# Tuning a minibinder against a Spirochaetota acyl-CoA thioesterase

Target, an acyl-CoA thioesterase from Spirochaetota: MYTYPIVVQFEDIDSYGIIHHPKVLYYMERARVNFFNDNGISIKTEKNGLVLRNINIQLKSQILMFDTLILELTTKHIDTYRFTFHYEIKRSGKLMTVSETEMVIINLETKKLIPIPEHILKVLKQIQSDAQ

Starting 69-residue minibinder: EIEFTVRLGGARIDVRAERDGDGTIRIRASVYDDDDDDDDFDDEDVFEVSELLKYLIESAIVLLQRLFQ

Folding the sequences together gives this model.
Amino acid sequence: MYTYPIVVQFEDIDSYGIIHHPKVLYYMERARVNFFNDNGISIKTEKNGLVLRNINIQLKSQILMFDTLILELTTKHIDTYRFTFHYEIKRSGKLMTVSETEMVIINLETKKLIPIPEHILKVLKQIQSDAQ
Amino acid sequence: EIEFTVRLGGARIDVRAERDGDGTIRIRASVYDDDDDDDDFDDEDVFEVSELLKYLIESAIVLLQRLFQ
């Protein structure tokens, strides 16, 4: 499990003092980019791109201005061409948001789907929640 | 409950968003490869669709937030 701390900023809220829930998408992206970066993987290369294919989001409780949150990141359903990130955003242990993104990797020149490179696969497996 | 579909090139994006009785907002979005259902590995549209998918999900969330009165 990879953890990523989040402090909700003033610019992240609406006029009622409640987070604009679309900001959750940005928290999720920051978490996965930082996970790869901490493991020495540059996702934004001249050759390869990480692409979203499916997303499921459950917004269970409102997130408020200046909330301090922990995003817990795991992987599952890792196969040759795809994998799923699972995200849980918690405030002091309370589950605020649950989401999943199905990810694929493309070659940016050919625009073709490629098998997950081995060096990325190793890193994804480190936080895998459905390993057998 | 909100549902919409957008087409871009050979791809179709379906977005479904709803609010449960307990106040939970659920959003699902999926990308289909094409609508002639040949299911070939034509992935050239997946790259552009990923950004459109994020935009459509953001729009659905804003709409659900604004239904709060």
């Amino acid at each position: 499990m990879y953890t990523y701390p989040i402090v909700v900023q003033f610019e992240d809220i609406d006029s009622y003092g409640i987070i604009h829930h679309p900001k959750v998408l940005y928290y999720m992206e920051r978490a996965r980019v930082n996970f790869f970066n901490d493991n020495g993987i540059s996702i934004k290369t001249e050759k390869n791109g990480l692409v979203l294919r499916n997303i499921n989001i459950q917004l269970k409780s409102q997130i408020l201005m200046f909330d301090t949150l922990i995003l817990e990141l795991t992987t599952k359903h890792i196969d040759t061409y795809r994998f799923t990130f699972h995200y849980e955003i918690k405030r002091s242990g309370k589950l605020m948001t649950v989401s999943e993104t199905e990810m694929v990797i493309i070659n940016l020149e050919t625009k073709k789907l490629i098998p997950i490179p081995e060096h990325i696969l190793k890193v994804l497996k480190q936080i895998q929640s459905d390993a057998q | 409950e909100i549902e919409f579909t957008v087409r871009l090139g050979g791809a179709r994006i379906d977005v479904r968003a709803e609010r449960d009785g307990d106040g939970t907002i659920r959003i699902r979005a999926s990308v289909y490869d094409d609508d002639d259902d040949d299911d070939d590995f034509d992935d050239e549209d997946v790259f552009e669709v990923s950004e459109l998918l994020k935009y459509l999900i953001e729009s659905a969330i804003v709409l659900l937030q604004r239904l709060f009165q």

The target site comprised a strand stretch from V51 to L59, helical residues including H21, P22, L25, Y26 and R32, and a flank formed by I106, L108, K111 and K112. All structures and binding outcomes were computed, not measured. Each mutant was compared with the parent, the best design up to that point.

## The binder's third strand and helix

When S30T was modeled, the complex was essentially unaffected. Neither the starting design nor this strand mutant docked reliably, so no contacts could be assigned.

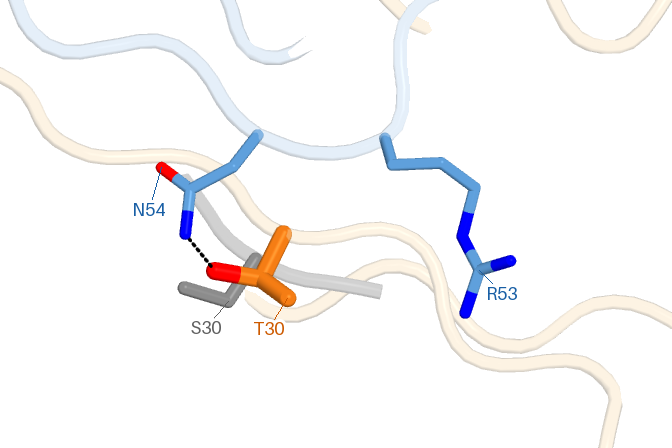
S30T near target R53 and N54, with the old side chain gray, the new one orange and target residues blue. In every panel, a dashed line is a polar contact in that particular model; a bond that most other predictions lack is treated as absent in the text.

The predicted effect of A29K/K54Y on binding was unfavorable. With the docking still uncertain, neither the strand lysine nor the helix tyrosine could be singled out.

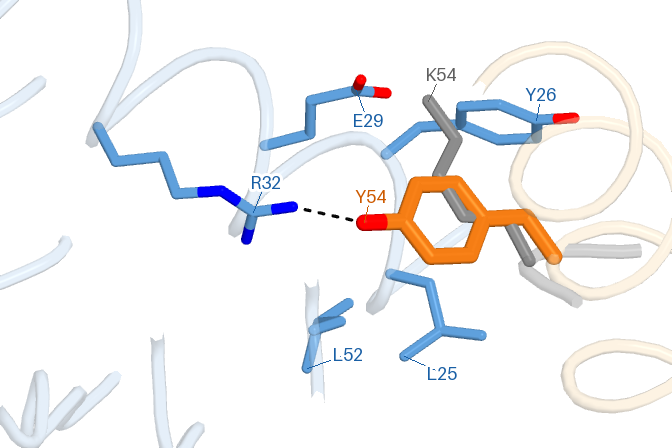
K54Y near target L25, Y26 and R32, with the old binder laid onto the new pose.

Mutant V31P/K54Y/E58A behaved as a weaker binder in the prediction. Proline lacks the backbone NH used in strand pairing, but there was no dependable pose to test that explanation.

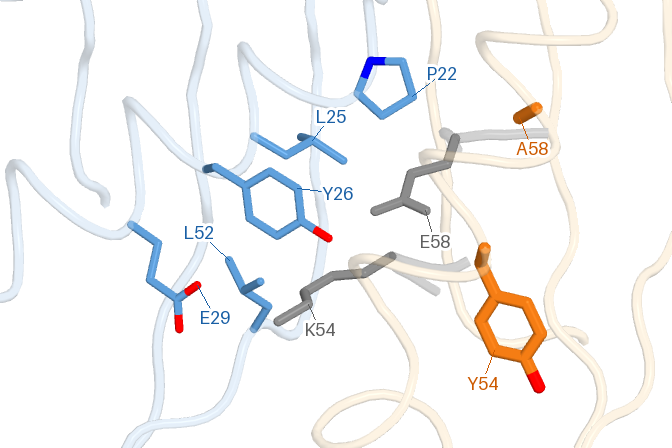
K54Y and E58A near target P22, L25 and Y26.

Modeling R28Y/A29L/Q65W left the complex about as stable as before. These more hydrophobic side chains still produced no settled placement.

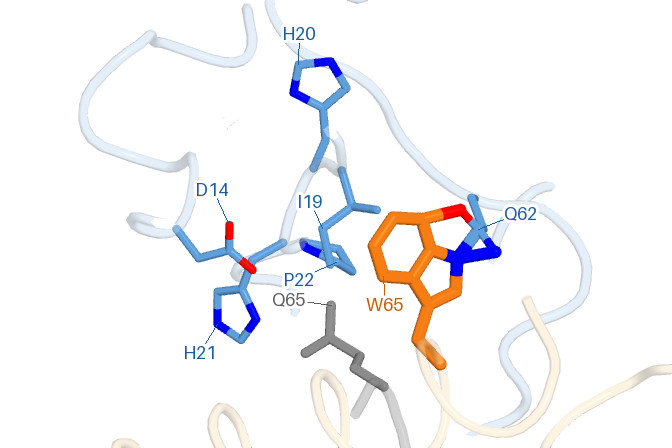
Q65W near target I19, H20, H21 and P22.

For I27V/R28N/K54Y, the computed effect on binding was favorable, and this mutant became the parent. A defined pose emerged. Binder V27 paired its backbone with target I57, while N28 lay lightly against target N54, I55 and N56. On the helix, Y54 packed against target L25 and Y26 and hydrogen-bonded to R32, using both its ring and its polar tip. K54Y had also appeared in two weaker mutants, so the credit belonged to the combination.

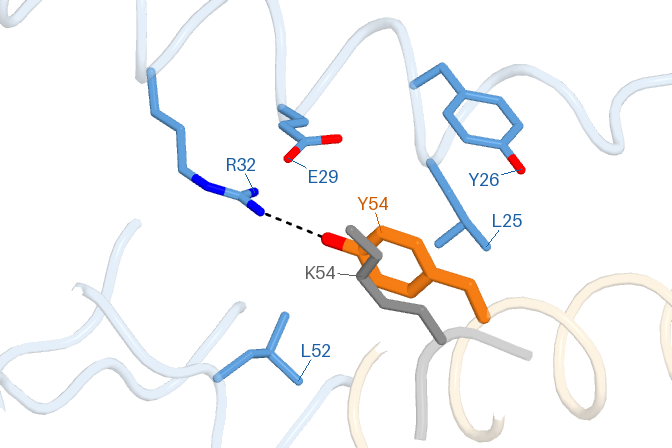
K54Y among target L25, Y26, E29, R32 and L52.

## Around target V51, L52 and R53

Mutant S50Q was predicted to be an improved binder and was carried forward. Serine at this helix position had made no lasting contact. Glutamine packed against target V51 and L52 and hydrogen-bonded to the L52 backbone, and binder Y54 also gained contact with L52. The longer side chain probably brought a polar group within reach of the target strand.

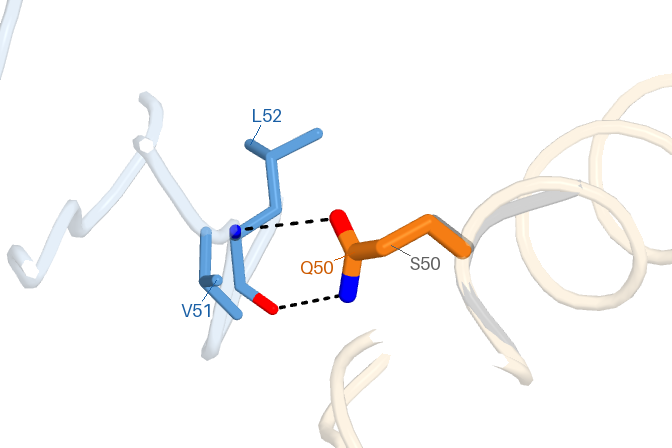
S50Q beside target V51 and L52.

When V31L/E44A was modeled, the complex was little affected. Binder L31 kept the backbone pairing with target R53 and traded another hydrogen bond to it for packing. A44 retained little of the glutamate's contact with target K111, and binder V62 left target P22. Gains and losses may have canceled.

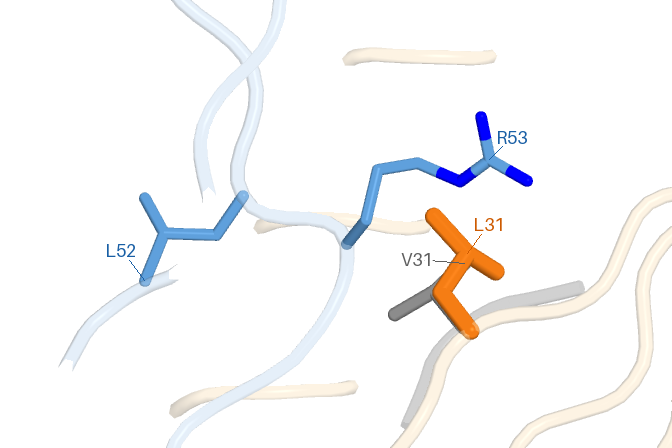
V31L beside target L52 and R53.

## The patch at target H21, P22 and L59

The predicted effect of A29E/I61L was unfavorable. Binder E29 kept alanine's backbone bonds to target N54 and I55, adding nothing for its charge. On the helix, I61 had packed on target P22 and L59, whereas leucine shifted to H21, P22 and L25. Nearby hydrogen bonds rearranged, and the cost could not be assigned to either change.

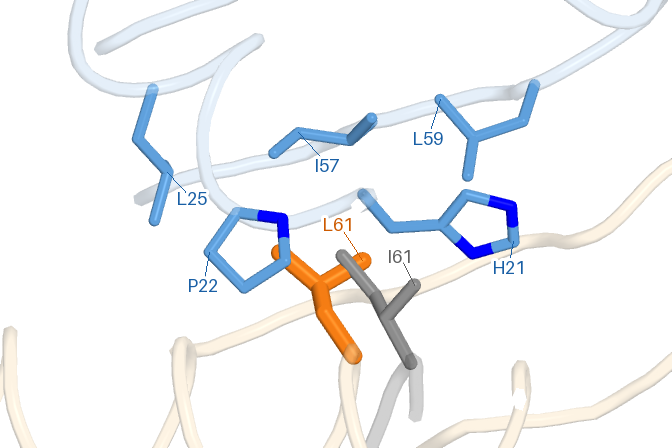
I61L among target H21, P22, L25, I57 and L59.

Mutant I61E behaved as a severely compromised binder in the model. Glutamate still touched target P22 and L59, and now H21, but binder E58 lost target Y26 and V62 lost P22. Pressing a carboxylate against this largely nonpolar patch probably stripped it of water without compensation.

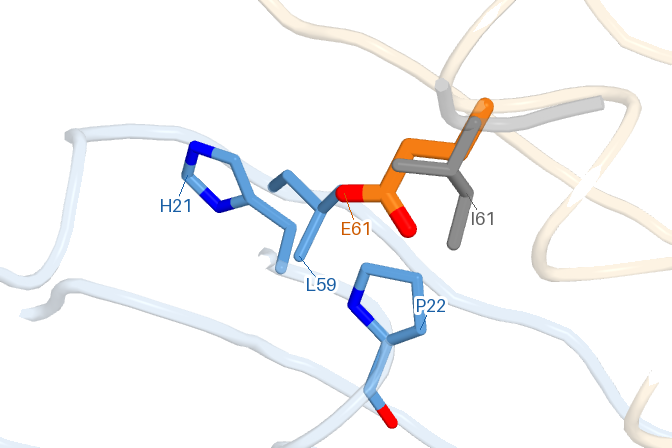
I61E against target H21, P22 and L59.

Modeling I25H/V46T/I61F left the complex about as stable as the parent's. Binder H25 kept its backbone pairing with target L59 but lost the packing, while T46 settled against target V51. F61 covered target I57 and L59 instead of P22 and L59. A larger nonpolar group thus seemed tolerable in this company.

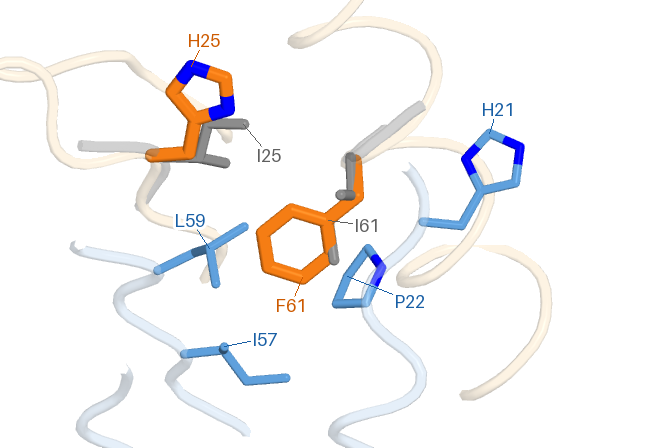
I61F and I25H near target H21, P22, I57 and L59.

Q65N had no appreciable predicted effect on binding. The shorter helix amide still hydrogen-bonded to target H21 but no longer packed on it. Binder E58 and V62 also lost packing, while V46 gained target K111. Either amide apparently served here.

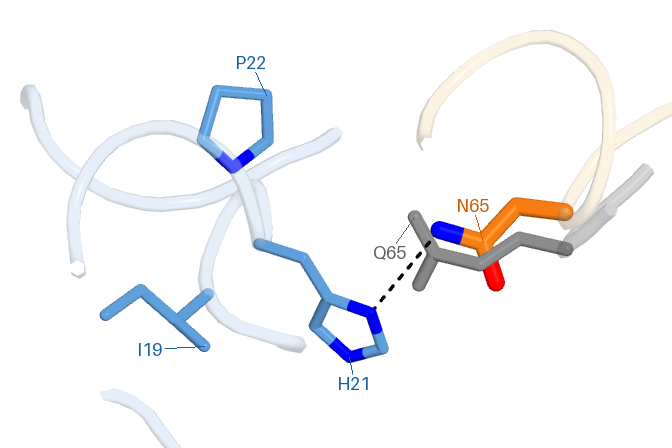
Q65N near target I19, H21 and P22.

## The strand pairing and adjoining helix face

Mutant R26M/V27M/V31Q was predicted to be a far weaker binder. Binder M26 lost arginine's hydrogen bond to target Q58, although positions 27 and 31 kept their backbone pairing. Q31 bonded to the target L52 backbone, while binder Q50 lost that bond and its packing on V51. Binder E58 also lost its bond to target Y26. Competition between the glutamines was plausible, but no change was isolated.

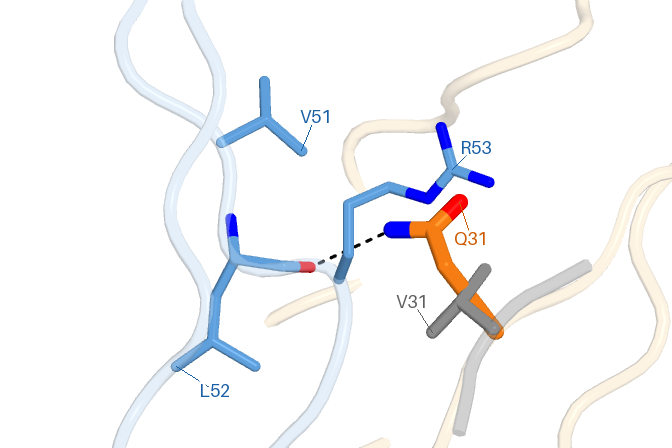
V31Q beside target V51, L52 and R53.

When R26Q was modeled, the complex was essentially unaffected. Glutamine kept the packing on target Q58 but lost the hydrogen bond, and binder Q65 lost its bond to target H21. Removing a positive charge near target K60 may have offset these losses.

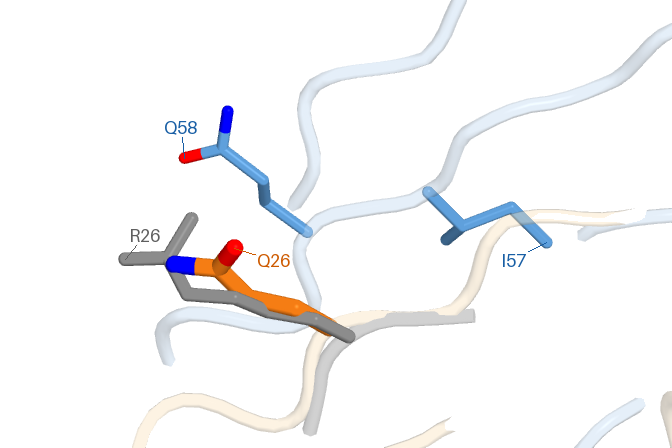
R26Q beside target I57 and Q58.

The computed effect of I25F/V31M/I57W was strongly unfavorable. Binder F25 preserved the contacts with target L59, and M31 kept its pairing with target R53 but lost another hydrogen bond to it. On the helix, W57 added target I57 to isoleucine's partners, L25 and I55. Despite further gains at binder N28 and Y54, E58 lost packing on target Y26 and V62 on P22. The indole may have crowded the helix, though it was never tested alone.

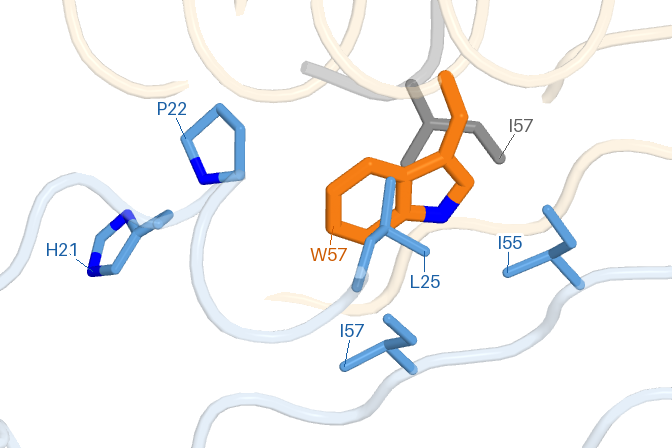
I57W among target H21, P22, L25, I55 and I57.

Mutant V31L/R66K behaved like the parent in the prediction. Binder L31 added packing on target R53, and neither residue at helix position 66 made a lasting contact. A salt bridge appeared between binder D40 and target K112, yet the extra contacts brought no clear benefit.

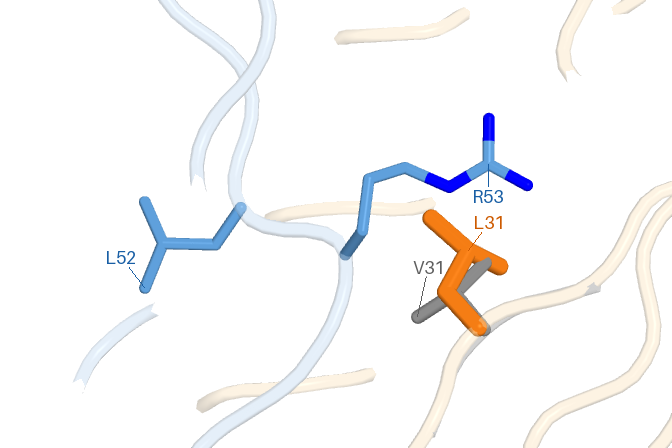
V31L next to target L52 and R53.

Modeling A29M/I61M destabilized the complex. Binder M29 added packing on target I55, and M61 spread beyond target P22 and L59 to H21, L25 and I57. However, hydrogen bonds from binder N28, V31 and Q65 to target N54, R53 and H21, respectively, disappeared. Extra bulk may have disturbed the polar fit.

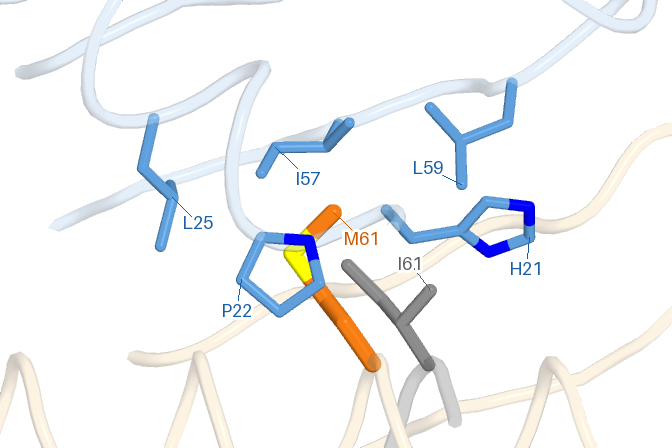
I61M among target H21, P22, L25, I57 and L59.

The predicted effect of Q50V was unfavorable. Valine lost glutamine's packing on target V51 and L52 and its bond to the L52 backbone, while binder V31 and V62 also shed contacts. Like the original serine, it was probably too short to reach.

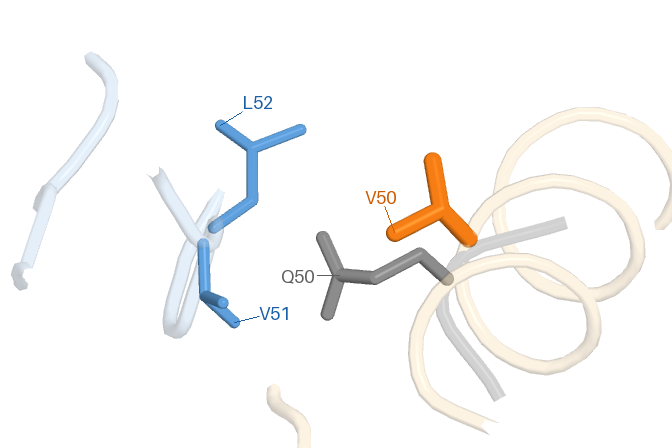
Q50V near target V51 and L52.

Mutant E1M/I57V behaved as a greatly improved binder in the model and became the parent. Binder position 1, in a loop, made no lasting contact before or after. V57 packed on target L25 and I55, as isoleucine had. Elsewhere, binder N28 gained a hydrogen bond to target N56, V31 packed on R53, and F41 reached I106. The smaller side chain may have let the helix seat better, consistent with the tryptophan mutant, but a contribution from E1M could not be excluded.

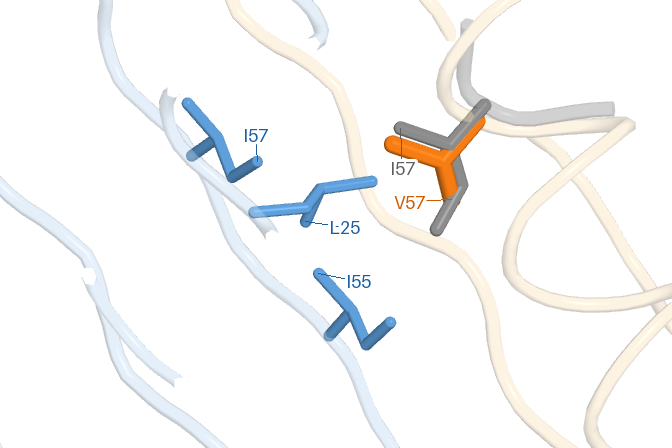
I57V against target L25, I55 and I57.

## The assembled interface

The best design carried E1M/I27V/R28N/S50Q/K54Y/I57V. It had a confidently modeled interface and was predicted to bind far better than the start.

Final sequence: MIEFTVRLGGARIDVRAERDGDGTIRVNASVYDDDDDDDDFDDEDVFEVQELLYYLVESAIVLLQRLFQ

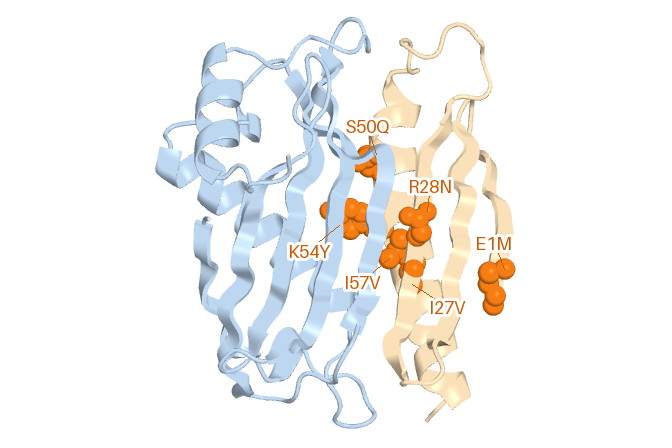
The final complex, with the target pale blue, the binder pale orange and the changed side chains as orange spheres.

The predictions favored a binder strand running along the target's, with the backbones of binder positions 25, 27, 29 and 31 paired to target L59, I57, I55 and R53. Between them, polar N28 and S30 bonded to the target's asparagines, and position 26 accepted arginine or glutamine.

On the binder helix, the models favored a long polar side chain at 50 to reach the target L52 backbone, tyrosine at 54 against target L25, Y26 and R32, and a compact hydrophobe at 57. Position 61 suited a nonpolar residue such as isoleucine, flanked by E58 bonding to target Y26 and an amide at 65 bonding to H21. Binder D40, F41, V46 and F47 engaged the target flank from I106 to K112.

The predictions argued most directly against a negative charge at binder position 61 and a short side chain at 50. Tryptophan at 57, glutamine at 31 and long residues at 29 were also suspect, though seen only alongside other changes.